# Fitting a minibinder to a helical surface of a bacterial phosphatase-kinase protein

A protein surface that mixes hydrocarbon with polar and charged groups poses a chemical problem. A partner must displace water from the nonpolar parts while leaving the polar groups either solvated or suitably paired. The site considered here was such a surface, formed by helices and adjoining loops of a DSP-PTPase phosphatase fused to NAD+ kinase domain-containing protein from Gammaproteobacteria.

Target sequence, possibly a single domain: MQTNIKNYLAVTTTIASSGQPAVNEFEQIAEQGYQVIINLAMPDSSSAIADEGHIVTSLGMTYVHIPVPFDAPKQSHLIQFFNVMAGLSDRKIWVHCALNYRASAFLYLYLRVIEQLPEHEAKQAMLPSWQPNETWSAFITQSEAMLLEAVK

Starting minibinder, 69 residues: QISIKEATESSKSLTPAGRLYRKYIITAIFIKAFNAIYKKNGSQEAKRMAKELEKELARLYKKIKKLEQ

In silico complex, binder last:
């Protein structure tokens, strides 16, 4: 899929990620056969679209909003995300936040832990232009180590 | 209880049973993760989260066993 949607990634054949789509871009996402939108951005962010859920559902897609504060990701956010992804794994899913930073990290962890992909394959979820700050580097590294140990 | 390895095999189906097993696996994984956090630094939030997830795991176990009858 060729698109100008901010920071777009084709993560797998059924999962895509991006930063915040514009209002008219949700129609393009629906036309590509996506069935679910998962938004990880805060509702008060500068790029937030106040009626995004209405726009998405009016196009026939399912809308899930899991707000993740950029400065304070938590395991409870990750649990919610994992459950939604696993419950809808038979669908085409588009995951976004503001810049595809939160979406990248959460999808990487999902692919590593739940889908058990090797690190190099799961890294397809990581936006190449993103250099995680100290908070996100620690969250990703600690979550990955702890959750992979828990899977054993 | 059901081991994560056993649940993983059953979780691959797209049936209602498979969906229950997927939720069971996620719940079990995070119980272990929160217990490890609590053990490492004494986090009361991690302790509370583990306790809540243990209740959920028990509920999921009963649902799985009922479905298998």
């Amino acid at each position: 899929m060729q698109t100008n949607i901010k920071n777009y990634l084709a993560v797998t054949t059924t999962i895509a990620s991006s930063g915040q789509p514009a209002v008219n871009e949700f129609e393009q996402i629906a036309e590509q056969g996506y069935q679910v939108i998962i938004n990880l951005a805060m509702p008060d962010s500068s790029s937030a679209i106040a009626d995004e859920g209405h726009i998405v559902t009016s196009l026939g897609m399912t809308y899930v909003h899991i707000p993740v504060p950029f400065d304070a990701p938590k395991q409870s956010h990750l649990i919610q995300f994992f459950n939604v992804m696993a419950g809808l794994s038979d669908r085409k899913i588009w995951v976004h936040c503001a810049l595809n930073y939160r979406a990248s990290a959460f999808l990487y962890l999902y692919l590593r832990v739940i889908e058990q992909l090797p690190e190099h394959e799961a890294k397809q979820a990581m936006l190449p232009s993103w250099q995680p700050n100290e908070t996100w580097s620690a969250f990703i590294t600690q979550s990955e180590a702890m959750l992979l140990e828990a899977v054993k | 209880q059901i081991s994560i390895k056993e649940a993983t095999e059953s979780s691959k189906s797209l049936t209602p049973a498979g969906r229950l097993y997927r939720k069971y696996i996620i719940t079990a994984i995070f119980i272990k993760a929160f217990n490890a956090i609590y053990k490492k630094n004494g986090s009361q939030e991690a302790k509370r989260m583990a306790k809540e997830l243990e209740k959920e795991l028990a509920r999921l176990y009963k649902k799985i066993k009922k479905l298998e009858q």

Every structure and every verdict on binding below came from computation, not from measurement.

The starting binder met the target through its second helix. Binder residues I26 and F30 lay against target F82 and its neighbours, while binder I29, A33 and I37 covered the region around target M146 and L147. Each mutant was made from the current lead and compared with it. Throughout, residues numbered 75 or higher belong to the target, and all others to the binder.

## 1. I26Q

In helix 2 of the binder, I26 rested against target F82 and N83. With I26Q applied, binding was predicted to weaken greatly, and the starting design remained the lead. The binder adopted a different pose, in which Q26 touched I114 and hydrogen-bonded to E115. A polar amide was probably a poor substitute for hydrocarbon beside the F82 ring.

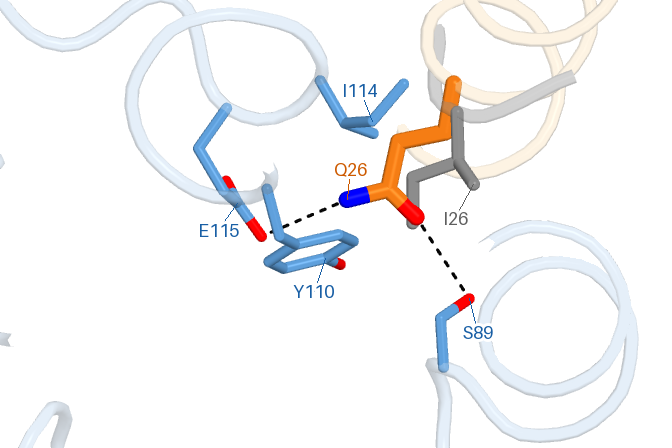
I26Q, with the old binder laid onto the new pose, showing the old side chain in gray, the new one in orange, and target S89, Y110, I114 and E115 in blue. Each close-up shows one of several predicted models, with close polar atoms joined by dashes; the text follows the consensus of the predictions, so the two can differ.

## 2. A36V

Farther along helix 2, A36 made no consistent contact with the target. The A36V mutant's modelled grip was tighter than before, and it became the current lead. V36 reached target M146, and binder I4 gained contact with V151, although K32 lost its hydrogen bond to the K152 backbone. The added methyl groups plausibly covered nonpolar surface that alanine could not reach.

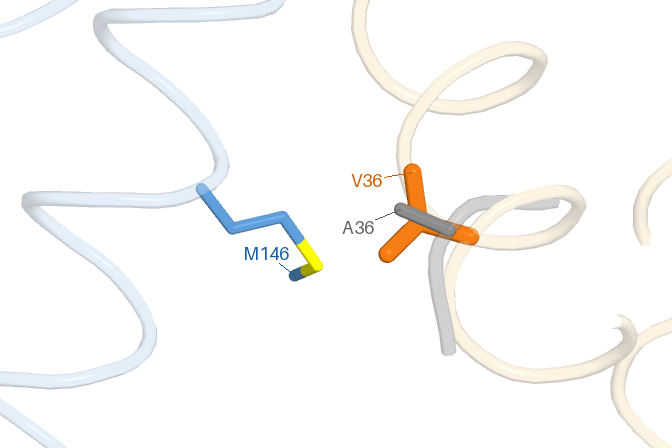
A36V beside target M146.

## 3. I26M

In the current lead, I26 nestled among target I79, F82, N83 and I114. According to the calculations, I26M appeared to compromise binding severely, and it was discarded. The mutant could not be placed reliably on the target. Methionine is nonpolar but, like glutamine, lacks a branch near the backbone, which suggested that shape mattered here as well as hydrophobicity.

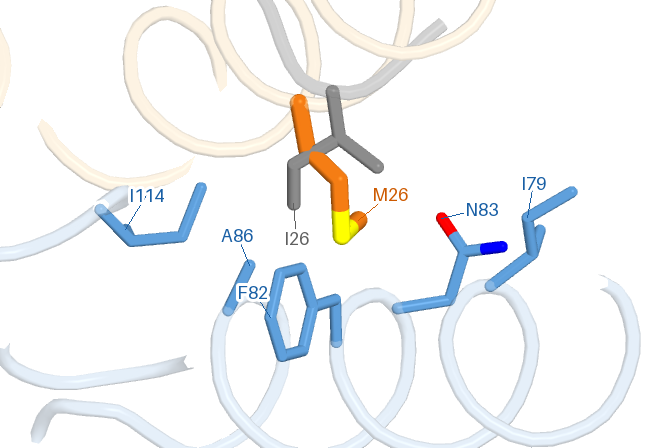
I26M with target I79, F82, N83, A86 and I114.

## 4. I37N

I37, in helix 2, leaned on target Q75 and M146. The expectation from modelling was that I37N greatly weakened binding, so isoleucine stayed. N37 found no lasting partner, and binder I26 lost touch with I79. Asparagine is polar and a poor helix former, and either property could have disturbed the seating of the helix.

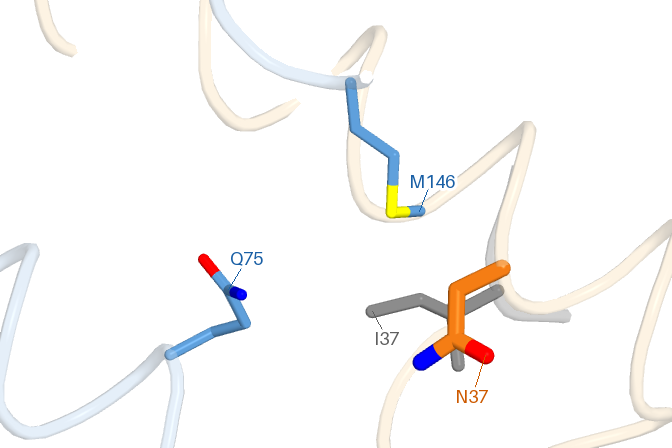
I37N near target Q75 and M146.

## 5. R22K

Earlier in helix 2, R22 hydrogen-bonded to target S89 and formed a salt bridge with E115. Once R22K was introduced, binding was predicted to strengthen, and the change joined A36V in the lead. K22 kept the salt bridge and exchanged the hydrogen bond for contact with A86, while binder R19 settled against G87. Lysine may have supplied the same positive charge in a slimmer form that fitted better.

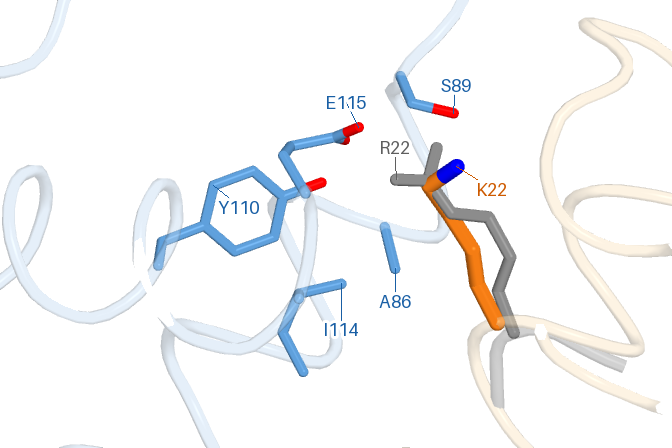
R22K with target A86, S89, Y110, I114 and E115.

## 6. F34Y

The ring of F34, in helix 2, lay against target Q75. The computed grip of the F34Y mutant was hardly tighter or looser than before, and the lead was unchanged. Y34 retained the Q75 contact and added a hydrogen bond to the S76 backbone. That bond may only have repaid the cost of removing water from the hydroxyl group.

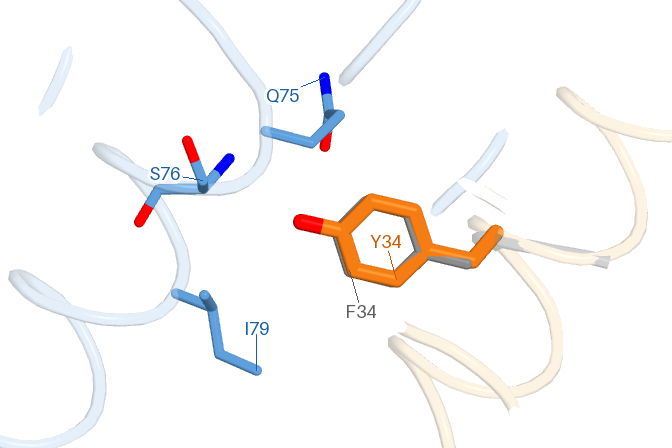
F34Y near target Q75, S76 and I79.

## 7. K22F

K22 touched target A86 and paired its charge with E115. In the calculations, K22F appeared to impair binding severely, and lysine was retained. F22 still met A86, but the salt bridge vanished and the binder shifted. New contacts by binder I4, S11 and L14 came alongside the loss of three others: the R19 salt bridge to D90, I26 against I79, and I29 against L147. The charge at position 22 probably helped hold the helix in register.

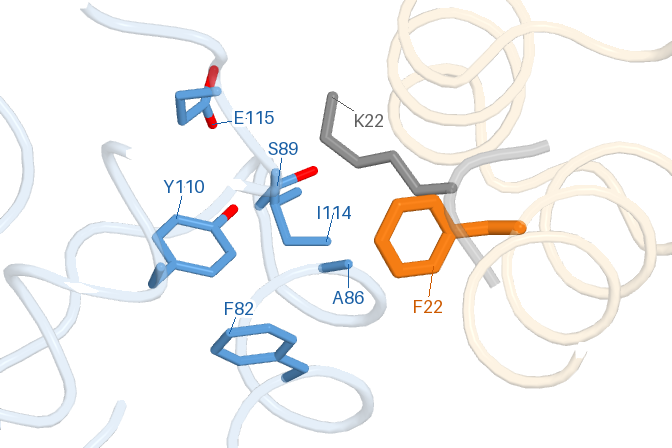
K22F with target F82, A86, S89, Y110, I114 and E115.

## 8. I4L

In helix 1, I4 made a nonpolar contact with target V151. The prediction was that I4L left binding essentially unchanged, and it was not carried forward. L4 met the same valine, so this contact seemed to accept either branching pattern.

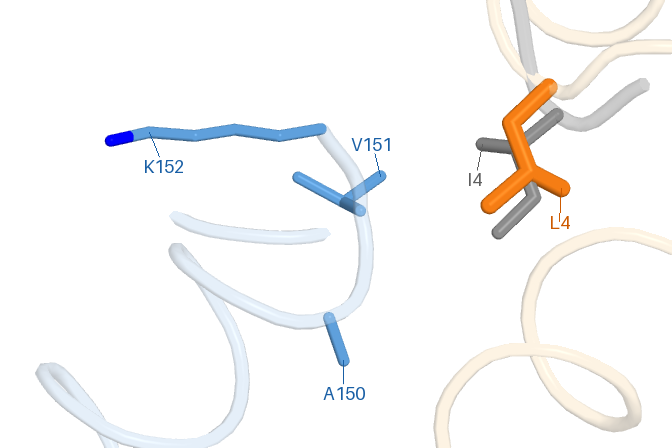
I4L beside target A150, V151 and K152.

## 9. T8L

One turn along helix 1, T8 only grazed target Q116. When T8L was applied, the association was predicted to strengthen, and this mutant became the lead. L8 made fuller contact with Q116. The longer side chain probably covered more of the glutamine, whose methylene groups offer nonpolar surface. Leucine's greater preference for helices may also have helped.

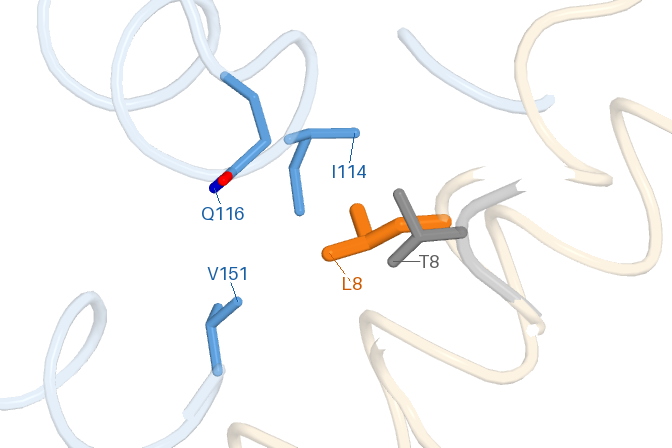
T8L with target I114, Q116 and V151.

## 10. S10K

S10, also in helix 1, had no regular partner on the target. The S10K mutant's predicted hold was about the same as before, and serine stayed. K10 likewise made no lasting contact, so its charge presumably remained in solvent.

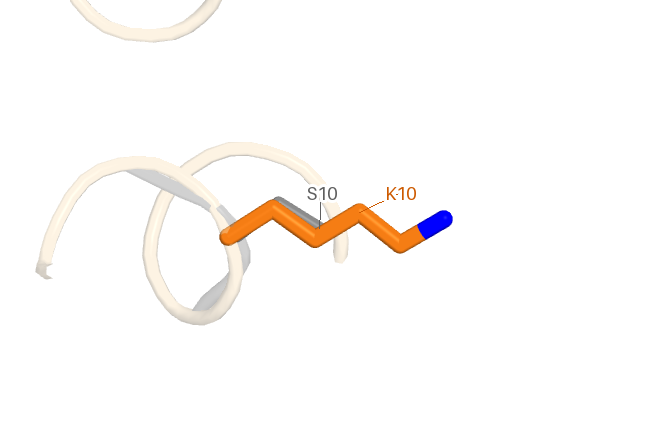
S10K, with no target residue close enough to be drawn.

## 11. A17L

A17, in helix 2, did not consistently engage the target. As modelled, A17L appeared to be neutral, and the lead stood. L17 was no more engaged than alanine had been. Extra hydrocarbon apparently offered little without a target surface to cover.

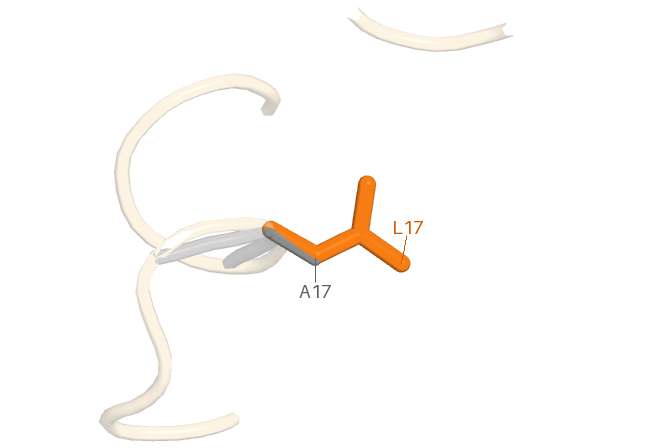
A17L, with no target residue near enough to show.

## 12. K32I

K32, in helix 2, lay against target A150 and hydrogen-bonded to its backbone. K32I was expected to leave binding much as it was, and it was not adopted. I32 kept the A150 contact without the hydrogen bond. Elsewhere, binder F34 gained contact with S76, and I37 parted from M146. Neither the charge nor the hydrogen bond of K32 seemed essential in this lead.

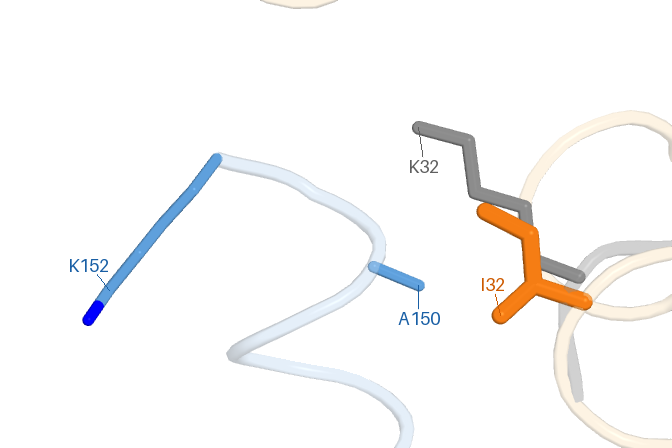
K32I beside target A150 and K152.

## 13. K22H/K23E

This mutant changed two neighbours in helix 2. K22 contacted target A86, S89 and I114 and formed the salt bridge to E115, whereas K23 merely brushed N83. With K22H/K23E in place, binding was predicted to weaken sharply, and both changes were dropped.

H22 retained only A86, and E23 still just brushed N83. The binder shifted, separating R19 from G87 and I29 from L147. Histidine is mostly uncharged at neutral pH, so loss of the salt bridge was a plausible cause, as with K22F. The charge reversal at position 23 could also have contributed.

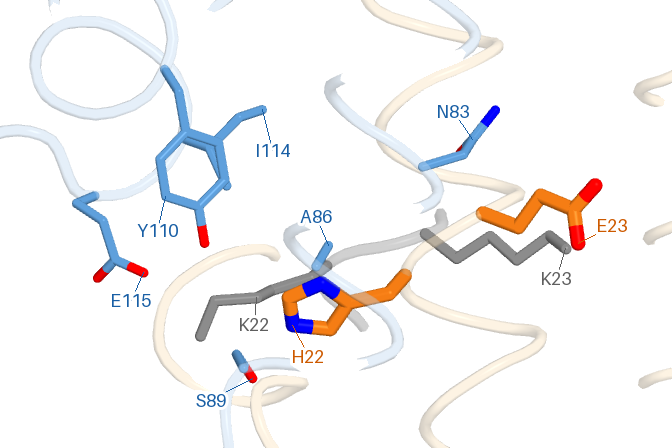
K22H/K23E with target N83, A86, S89, Y110, I114 and E115.

## 14. I25F/V36A

In helix 2, I25 scarcely reached target I114, while V36 rested on M146. The modelled grip of the I25F/V36A mutant was tighter than before, and it became the lead.

F25 spanned target I114 and V151, while the restored A36 gave up M146. Binder K5 gained contact with K152, and F34 with I79. Meanwhile, I26 and L53 lost I79, and I37 lost M146. An aromatic ring bridging two nonpolar residues was an attractive explanation, particularly as valine had earlier been preferred at position 36. However, I25F was never examined alone, so the gain belonged to the pair.

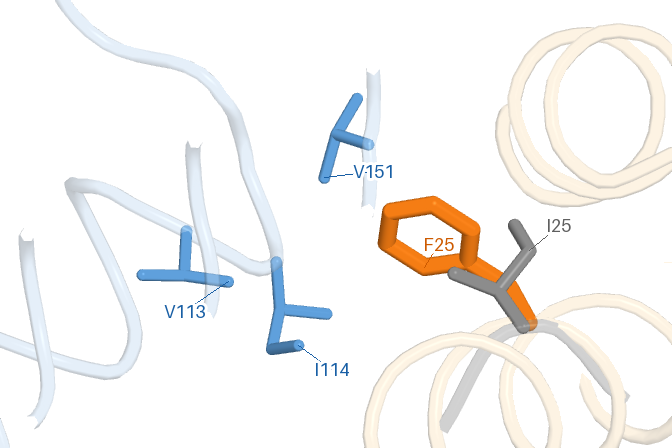
I25F with target V113, I114 and V151.

## 15. R19N

R19, in helix 2, lay across the target's loop region at G87 and D90, forming a salt bridge with the aspartate. By calculation, R19N appeared to be neutral, and arginine was kept. N19 hydrogen-bonded to S89 instead, while binder L14 gained contact with S89 and F30 with M146. These contacts may have compensated, or the salt bridge may have been worth little.

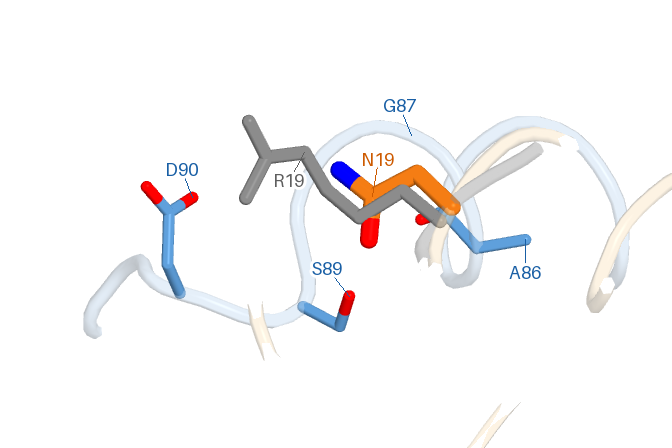
R19N near target A86, G87, S89 and D90.

## 16. I29Q/L53I

I29, in helix 2, sat among target L147, A150 and V151, while L53, in helix 3, made only glancing contact with I79. The prediction was that I29Q/L53I greatly weakened binding, and neither change was retained. No dependable pose emerged from which to read new contacts. Placing an amide in a nonpolar cluster seemed the likelier cause, although an effect of L53I on the binder's fold could not be excluded.

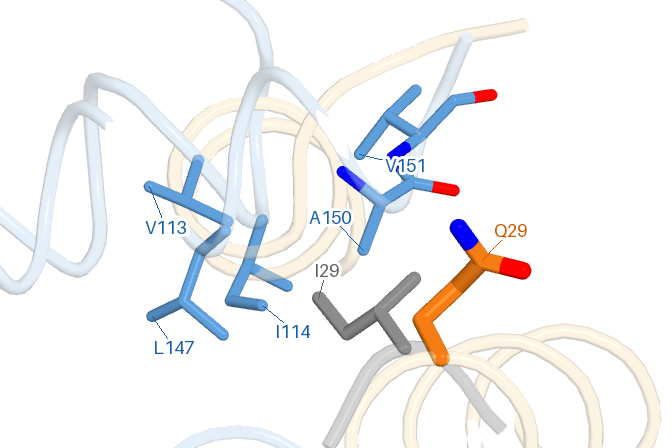
I29Q, with the mutant laid onto the earlier design's pose, beside target V113, I114, L147, A150 and V151.

## 17. F34Y

F34Y was made again, now in a lead whose F34 touched both target Q75 and I79. With the change applied, binding was predicted to weaken, and phenylalanine stayed. Y34 kept Q75 but lost I79 and made no hydrogen bond to S76, although binder I37 regained M146 and L53 regained I79. In mutant 6, tyrosine had gained a hydrogen bond and had no I79 contact to lose, which may explain why the same change had been neutral there.

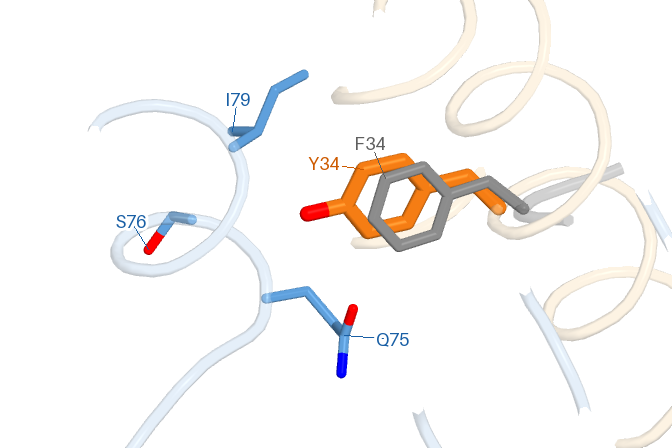
F34Y with target Q75, S76 and I79.

## 18. K32E

In the current lead, K32 touched target A150 and hydrogen-bonded to the backbones of A150 and K152. The K32E mutant's computed grip was looser than before, and the lead stood.

E32 still touched A150 but made neither hydrogen bond. Binder I4 moved from V151 to A150, I29 also lost V151, and K22 lost its salt bridge, while I26 and I37 regained I79 and M146, respectively. Since isoleucine had been tolerated in an earlier lead, missing hydrogen bonds were unlikely to be the whole explanation. A negative charge near backbone carbonyls and target E149 was probably unfavourable in itself.

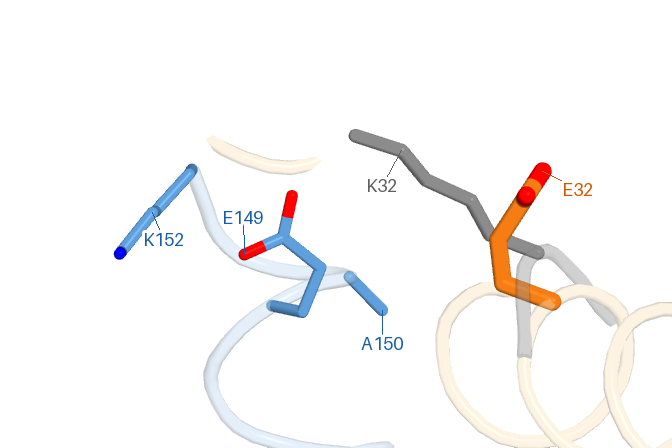
K32E beside target E149, A150 and K152.

## The resulting design

The best design was mutant 14, which differed from the start by T8L/R22K/I25F, position 36 having returned to alanine. It was predicted to bind far better than the starting design, and its interface was modelled with confidence.

Final sequence: QISIKEALESSKSLTPAGRLYKKYFITAIFIKAFNAIYKKNGSQEAKRMAKELEKELARLYKKIKKLEQ

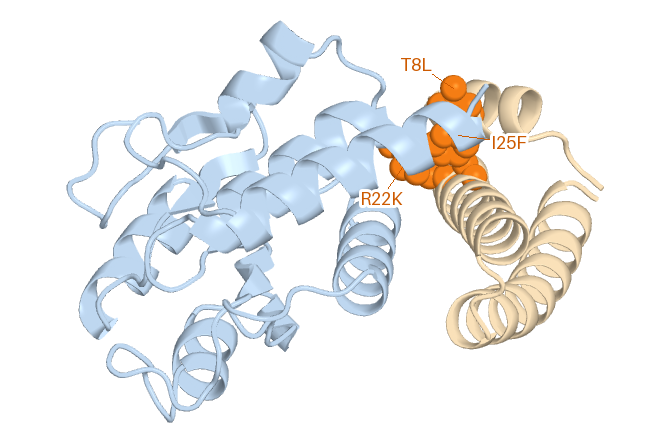
The whole final complex, with the target in pale blue, the binder in pale orange, and side chains that differ from the start as orange spheres.

## What this target wanted from a binder

The predictions favoured a nonpolar face on helix 2. At its centre, binder I26 and F30 covered the region around target F82, and I29 fitted among L147, A150 and V151. Around them, F25 bridged I114 and V151, A33 met M146, and F34 lay on Q75 and I79, although F30 and A33 were never varied. Helix 1 extended this face, with leucine preferred to threonine at position 8 and either isoleucine or leucine accepted at position 4.

Among the charged positions, the clearest predicted preference was for lysine at 22, paired with target E115. Position 19 accepted asparagine and position 32 accepted isoleucine, while the changes at 10 and 17, away from the target, made little difference.

The predictions argued against glutamine or methionine at 26, asparagine at 37, loss of the positive charge at 22, and glutamate at 32. Tyrosine at 34 was neutral at best, and a polar side chain at 29 also looked unfavourable, though that evidence came only from a double mutant.